Client: The target is a bacterial DUF2188 domain-containing protein.

Target sequence: MSKNIHITPREKGWAVKIEGNQKASKVLPTQQEAIEAGRQKAKDNHSELLIHSKDGKINRRDSFGNDNFPPRG

Starting antibody Fv: VH: QVQLVQSGAEVKKPGASVKVSCKASGYTFTSDFIHWVRQAPGQGLEWMGYINPADGETKYNEKFRGKATMTSDTSASTAYMELSSLRSDDTAVYYCARSTDDSDAYAYWGQGTTVTVSS VL: DIVMTQSPSTLSASVGDRVTITCKASQDIITDLAWYQQKPGKAPKLLISDASSLESGVPSRFSGSGSGTEFTLTISSLQPDDFATYFCQQTIGIPSTFGQGTKLEIK

Consultant: All the structures and effects on binding here are computed predictions, not measurements.

Client: Numbering sequentially along each chain, the first variant is VH D32N + VL T31S. VH Asp32 forms a salt bridge with target Lys12, and VL Thr31 hydrogen-bonds to target Lys17 and the Asn21 backbone. What happens?

Consultant: The modelled interface improves, and this variant becomes the parent, the design that the next edit builds on. VH Asn32 only grazes target Glu11 and Lys12. VL Ser31 rests against target Gln22 and hydrogen-bonds to its backbone, while VL Ile94 gains a backbone-to-backbone hydrogen bond with target Asp55. The new bonds may outweigh the lost salt bridge, but neither edit can be credited alone.

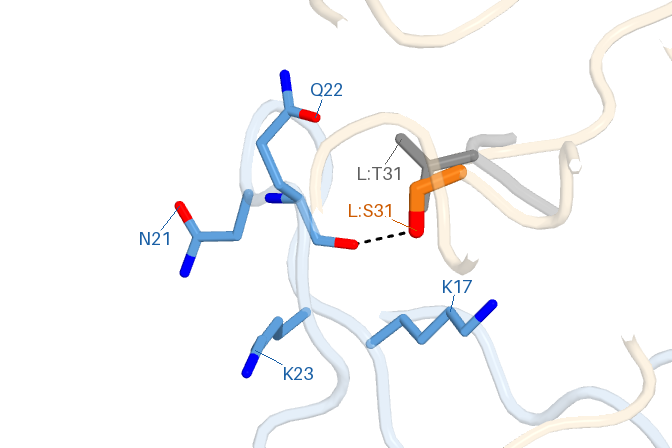
VL T31S near target Lys17, Asn21, Gln22 and Lys23, with the old side chain gray, the new one orange and the target's residues blue. Only one of the repeated predictions is pictured each time, with dashes for its possible hydrogen bonds; only those that persist from model to model count as bonds in the text.

Client: What about VH S99Y + VL S31K? VH Ser99 hydrogen-bonds to target Glu11, and VL Ser31 has those contacts with Gln22.

Consultant: Predicted affinity is far lower, so the parent stays. The complex cannot be modelled with confidence, which leaves no new contacts to interpret. Tyrosine might crowd target Glu11, and lysine might be repelled by target Lys17 or Lys23, but either edit could be responsible.

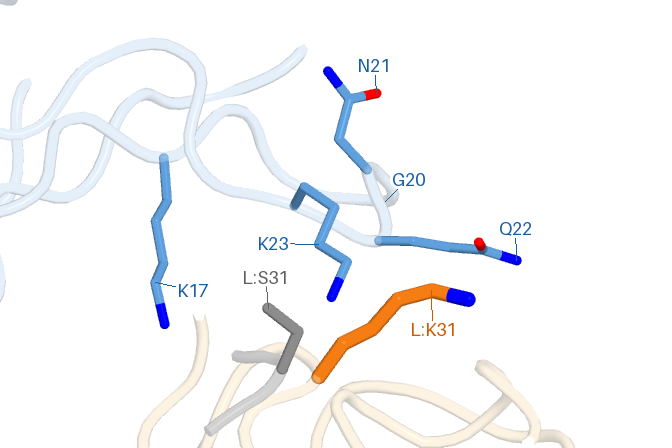
VL S31K with target Lys17, Gly20, Asn21, Gln22 and Lys23.

Client: VH Asn32 makes only glancing contact with target Glu11 and Lys12. How does VH N32L fare?

Consultant: It is a poorer predicted binder and is dropped. The leucine lies against target Lys12, but VH Asp104 loses its packing on target Glu11. A nonpolar contact with the lysine may be too little return for disturbing the fit around the neighboring glutamate.

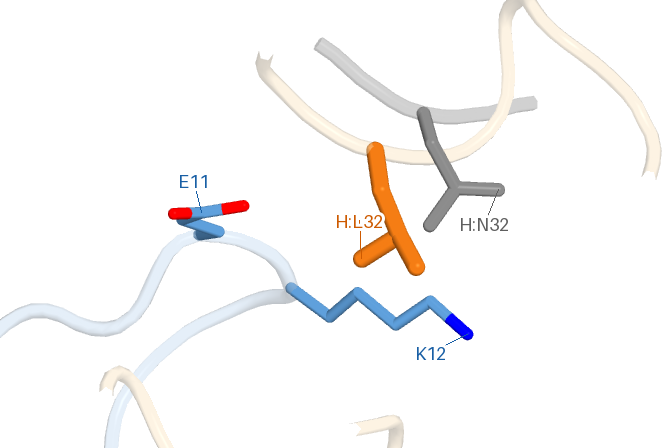
VH N32L beside target Glu11 and Lys12.

Client: VH Asp102 hydrogen-bonds through its backbone to target Arg10. What does VH D102E do?

Consultant: Predicted affinity is about the same, and the parent is retained. VH Glu102 makes the same backbone bond. The charge is conserved and the contact uses the main chain, so an extra methylene probably has little to affect.

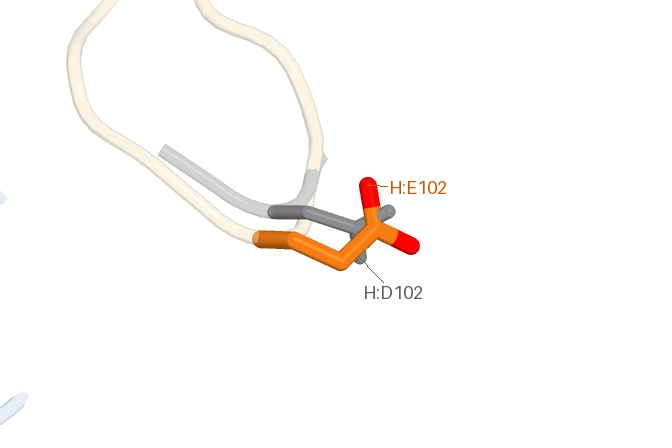
VH D102E, with no target residue close enough to be drawn.

Client: In the parent, VL Ile92 in CDR-L3 sits against target Thr8. What comes of VL I92L?

Consultant: The edit is computed to be favorable and is carried forward. VL Leu92 keeps the contact with Thr8, on a target strand, and also reaches Gly56 in a target loop. Leucine has the same size as isoleucine but branches farther from the backbone, which probably fits this surface better.

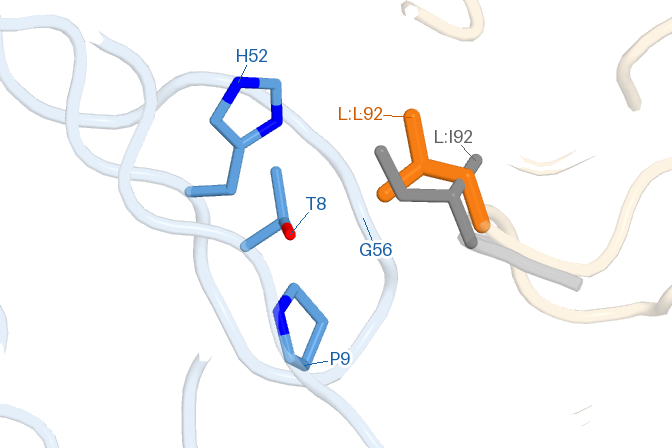
VL I92L with target Thr8, Pro9, His52 and Gly56.

Client: With VL Leu92 touching target Thr8 and Gly56, what is the effect of VL L92Y?

Consultant: The modelled interface deteriorates, so leucine stays. The tyrosine lies against target His52 and Gly56, hydrogen-bonding to the histidine and to the glycine backbone, but it leaves Thr8. New hydrogen bonds must repay the cost of taking polar groups out of water, and these may not also cover the lost packing.

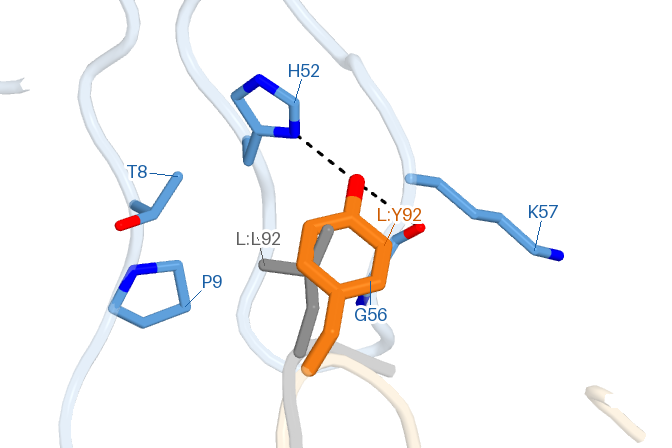
VL L92Y with target Thr8, Pro9, His52, Gly56 and Lys57.

Client: And VL L92Q, replacing the same leucine on target Thr8 and Gly56?

Consultant: That variant is a far poorer predicted binder and is set aside. VL Gln92 hardly reaches target Gly56 and has no contact with Thr8. A flexible side chain ending in a polar amide seems a poor substitute for leucine's nonpolar branch.

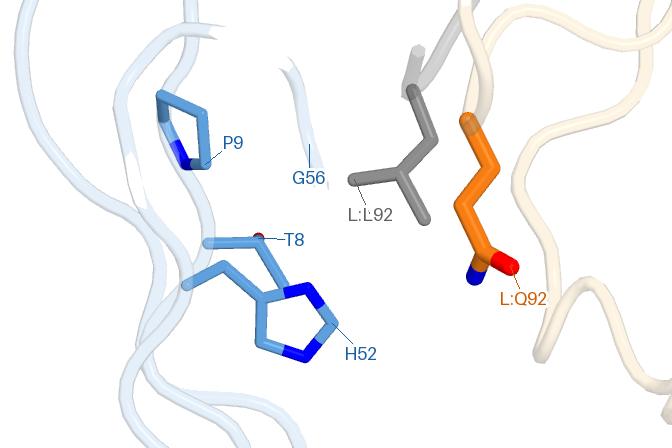
VL L92Q with target Thr8, Pro9, His52 and Gly56.

Client: Nearby, VL Ile94 leans on target Asp55, and their backbones share a hydrogen bond. How does VL I94L compare?

Consultant: Predicted affinity is higher, making this the new parent. The backbone of VL Leu94 pairs with that of target Lys54 instead, and the packing on Asp55 disappears. The benefit may come from how the two loops align, since the leucine side chain adds no evident contact.

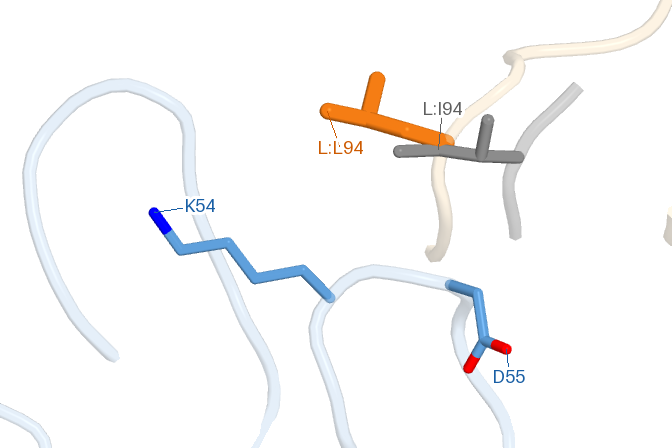
VL I94L beside target Lys54 and Asp55.

Client: What does VL L94P do, given the backbone bond between VL Leu94 and target Lys54?

Consultant: It is predicted to destabilize the complex greatly, and the parent stands. The proline touches target Asp55, but the Lys54 bond is gone, as is the bond from VL Gln27 to the backbone of target Gly56. VL Ser52 picks up packing on target Gln22. Proline has no backbone NH and restricts loop shape, either of which could prevent the pairing.

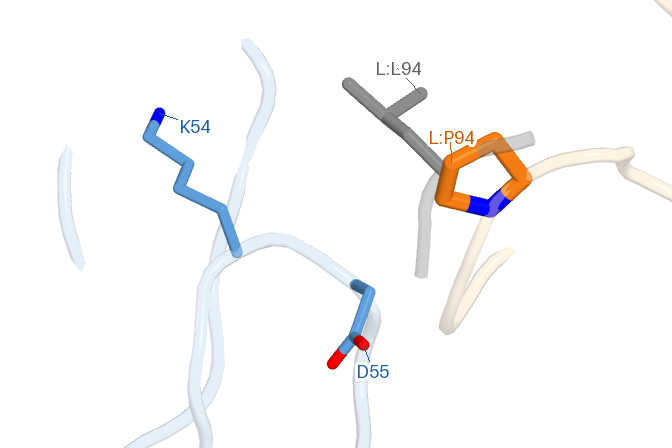
VL L94P beside target Lys54 and Asp55.

Client: Suppose VL L92Y is made in the current parent, where VL Leu92 still contacts target Thr8 and Gly56?

Consultant: Here it is computed to be strongly unfavorable and is not kept. Tyrosine again trades target Thr8 for packing and hydrogen bonds at His52 and Gly56. Elsewhere, VL Asp50 switches its salt bridge from target Lys23 to Arg10, and VL Ser52 and Gly66 gain contacts with target Gln22. This suggests that the large ring shifts how VL sits, adding contacts without improving the fit.

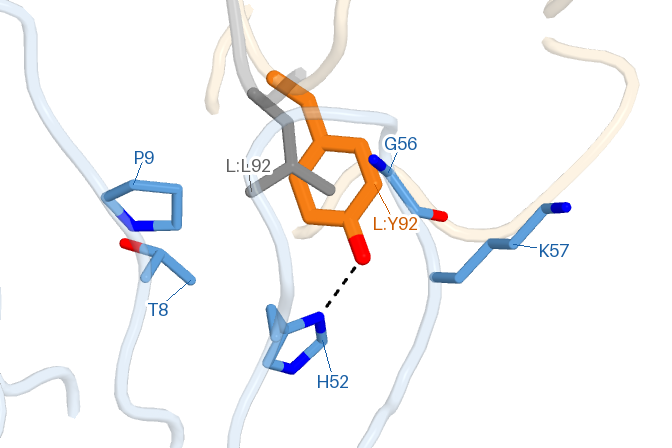
VL L92Y among target Thr8, Pro9, His52, Gly56 and Lys57.

Client: VH Phe33 lies against target Glu11 and hydrogen-bonds to it through the binder backbone. What about VH F33R?

Consultant: The modelled interface deteriorates sharply, so phenylalanine remains. Arginine keeps both contacts but forms no salt bridge with the glutamate. VL Asp50 loses its bridge to target Lys23, while VL Ile30 gains contact with target Lys17 and VL Gly66 with target Gln22. The local contacts do not explain so large a loss, though a flat aromatic ring may fill this space better than a flexible charged chain.

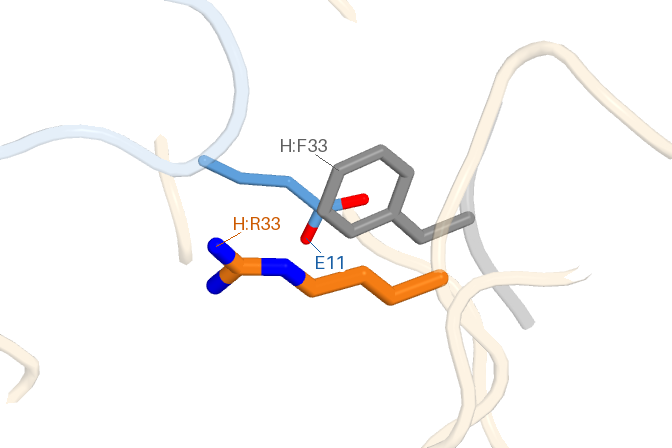
VH F33R beside target Glu11.

Client: Consider VL S31A + VL L94S. In this parent, VL Ser31 hydrogen-bonds to target Lys17 and the Gln22 backbone, and VL Leu94 pairs with the backbone of target Lys54.

Consultant: Predicted affinity is lower, and neither edit is adopted. VL Ala31 touches target Gln22 but has no hydroxyl for hydrogen bonding. VL Ser94 moves its backbone bond to target Asp55 and rests against it. VL Gln27 loses its bond to target Gly56, VL Asp50 swaps target Lys23 for Arg10, and VL Ala51 and Gly66 gain contacts with target Gln22. The missing hydroxyl and the altered loop pairing are both plausible causes, and this variant cannot separate them.

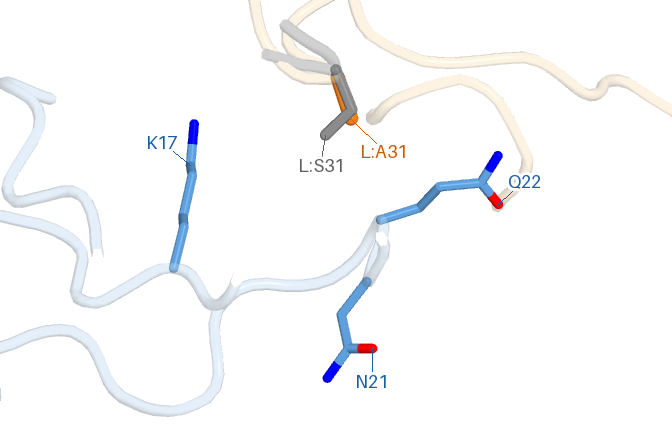
VL S31A with target Lys17, Asn21 and Gln22.

Client: VL L92I restores the starting residue where leucine now touches target Thr8 and Gly56. What is the result?

Consultant: It gives a poorer predicted binder, so the parent is unchanged. VL Ile92 contacts target Thr8 alone. This agrees with the earlier swap in the other direction and supports the idea that reaching both target residues matters.

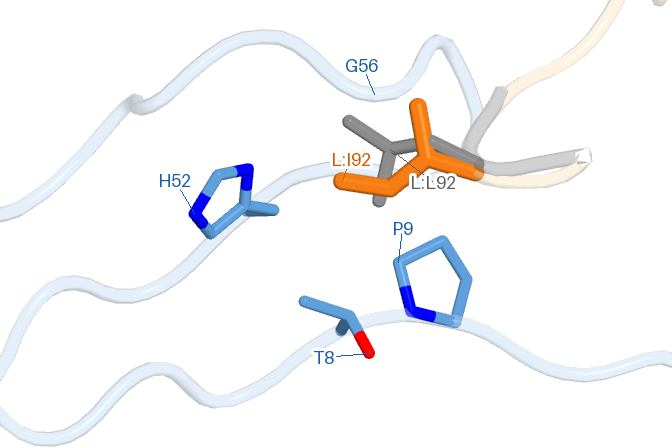
VL L92I with target Thr8, Pro9, His52 and Gly56.

Client: How about VL L92S, at that same contact with target Thr8 and Gly56?

Consultant: Predicted affinity is much lower, and leucine is kept. VL Ser92 loses target Thr8 and only brushes Gly56. It is probably too short and too polar to cover this patch.

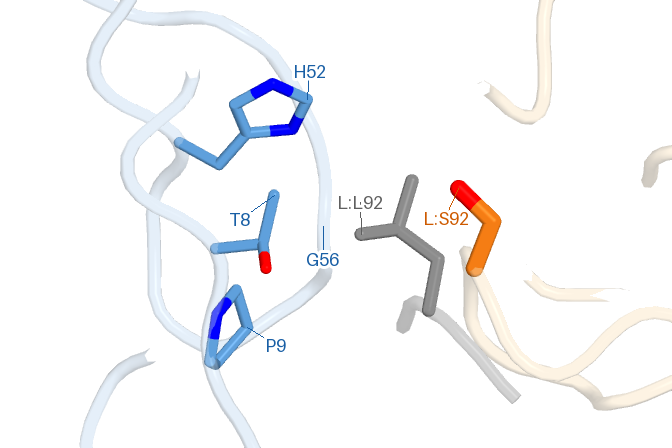
VL L92S with target Thr8, Pro9, His52 and Gly56.

Client: Back at VH Asn32, which scarcely meets target Glu11 and Lys12, what follows from VH N32Y?

Consultant: The edit is predicted to destabilize the complex and is left out. The ring settles against target Lys12, and VH Asp102 gains a salt bridge with target Lys23, but VH Ser99 loses its hydrogen bond to target Glu11. As with leucine here, closer contact with Lys12 seems to come at the expense of the hold on Glu11.

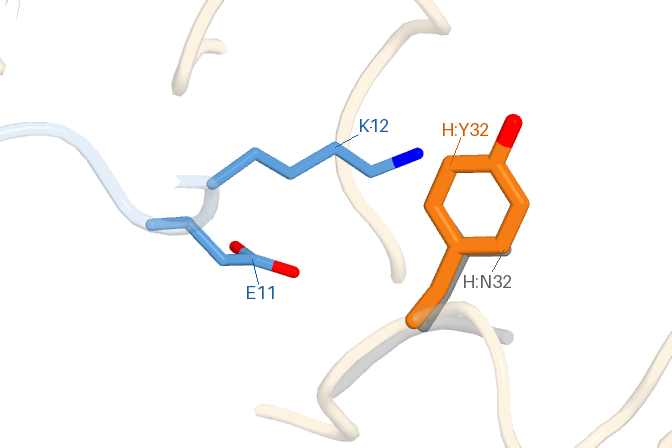
VH N32Y beside target Glu11 and Lys12.

Client: VL L94E puts a negative charge where leucine makes its backbone bond with target Lys54. How does that turn out?

Consultant: The modelled interface is about as good as before, and the parent stays. VL Glu94 keeps the backbone bond and forms no salt bridge with the lysine. The main chain appears to do the work at this position.

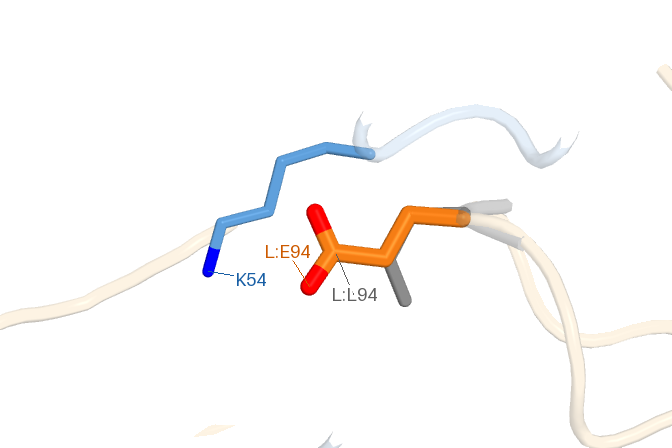
VL L94E beside target Lys54.

Client: And VL L94Q, replacing the same leucine paired with target Lys54?

Consultant: It is computed to be roughly neutral, so leucine remains. VL Gln94 also preserves the backbone bond. Leucine, glutamate and glutamine all pair with target Lys54 and fare alike, whereas isoleucine, proline and serine (the last in a double edit) sit at Asp55 in poorer predicted binders. Loop alignment probably matters more here than charge or hydrophobicity.

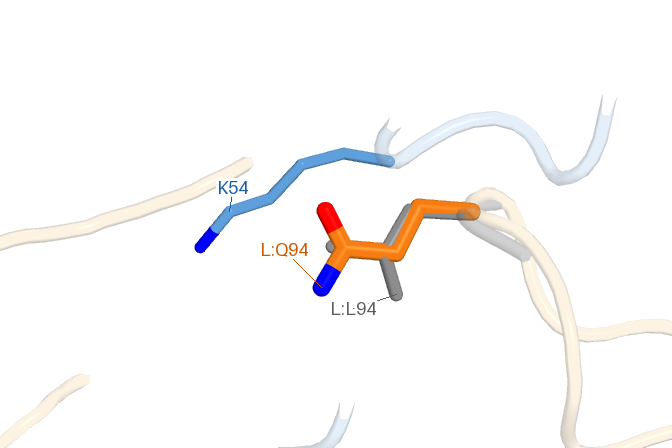
VL L94Q beside target Lys54.

Client: What does VH N32W do in place of the asparagine's faint contact with target Glu11 and Lys12?

Consultant: That variant is a far poorer predicted binder and is not kept. No reliable arrangement of the complex emerges, so its contacts are unknown. Given the results for leucine and tyrosine, a reasonable inference is that this position tolerates bulk poorly.

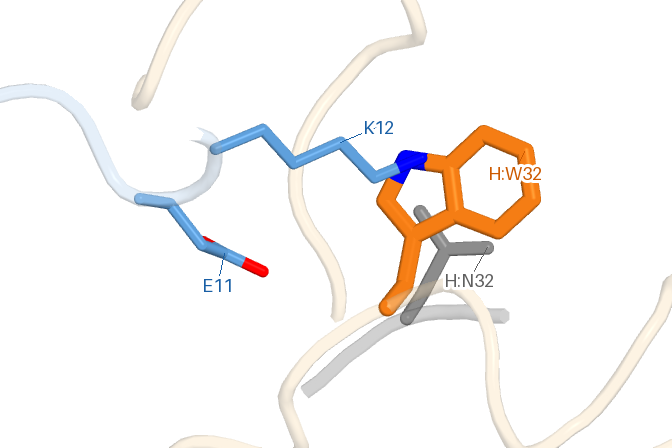
VH N32W beside target Glu11 and Lys12.

Client: Which design is best overall?

Consultant: It is the current parent, VH D32N + VL T31S + VL I92L + VL I94L. It is a far better predicted binder than the start, and its interface is modelled with confidence.

Final sequence: VH: QVQLVQSGAEVKKPGASVKVSCKASGYTFTSNFIHWVRQAPGQGLEWMGYINPADGETKYNEKFRGKATMTSDTSASTAYMELSSLRSDDTAVYYCARSTDDSDAYAYWGQGTTVTVSS VL: DIVMTQSPSTLSASVGDRVTITCKASQDIISDLAWYQQKPGKAPKLLISDASSLESGVPSRFSGSGSGTEFTLTISSLQPDDFATYFCQQTLGLPSTFGQGTKLEIK

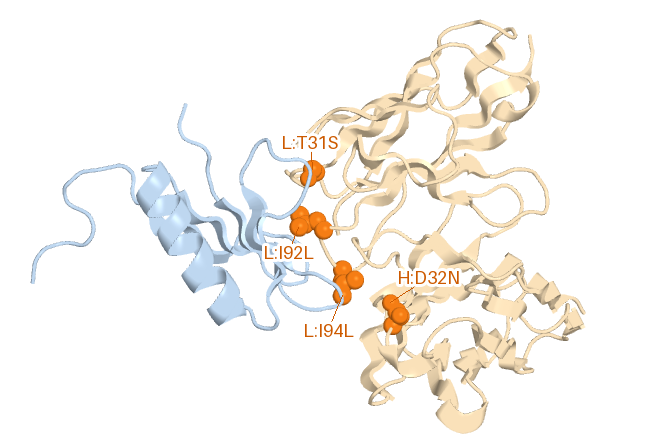
The whole final complex, with the target pale blue, the binder pale orange and the side chains that differ from the start as orange spheres.

Client: So what does this target want from a binder?

Consultant: On the VH side, the predictions favor an undisturbed hold on target Glu11, with hydrogen bonds from VH His35 and Ser99 and packing from VH Phe33 and Asp104. They favor a small polar residue such as asparagine at VH 32, while VH 102 accepts either aspartate or glutamate.

On the VL side, they favor leucine at 92, spanning target Thr8 and Gly56, and a residue at 94 that allows backbone pairing with target Lys54, whether leucine, glutamate or glutamine. The best design also meets target Lys17, Gln22 and Lys23 with polar partners, through hydrogen bonds from VL Ser31 and Ser52 and salt bridges from VL Asp32 and Asp50, although no variant isolates their contributions.

The predictions argue against bulky side chains at VH 32, arginine at VH 33, proline or isoleucine at VL 94, and polar, aromatic or beta-branched replacements at VL 92. They also disfavor enlarging VH Ser99 and VL Ser31 together. Across the site, they favor side chains that fit and preserve the key contacts over ones that add new contacts at their expense.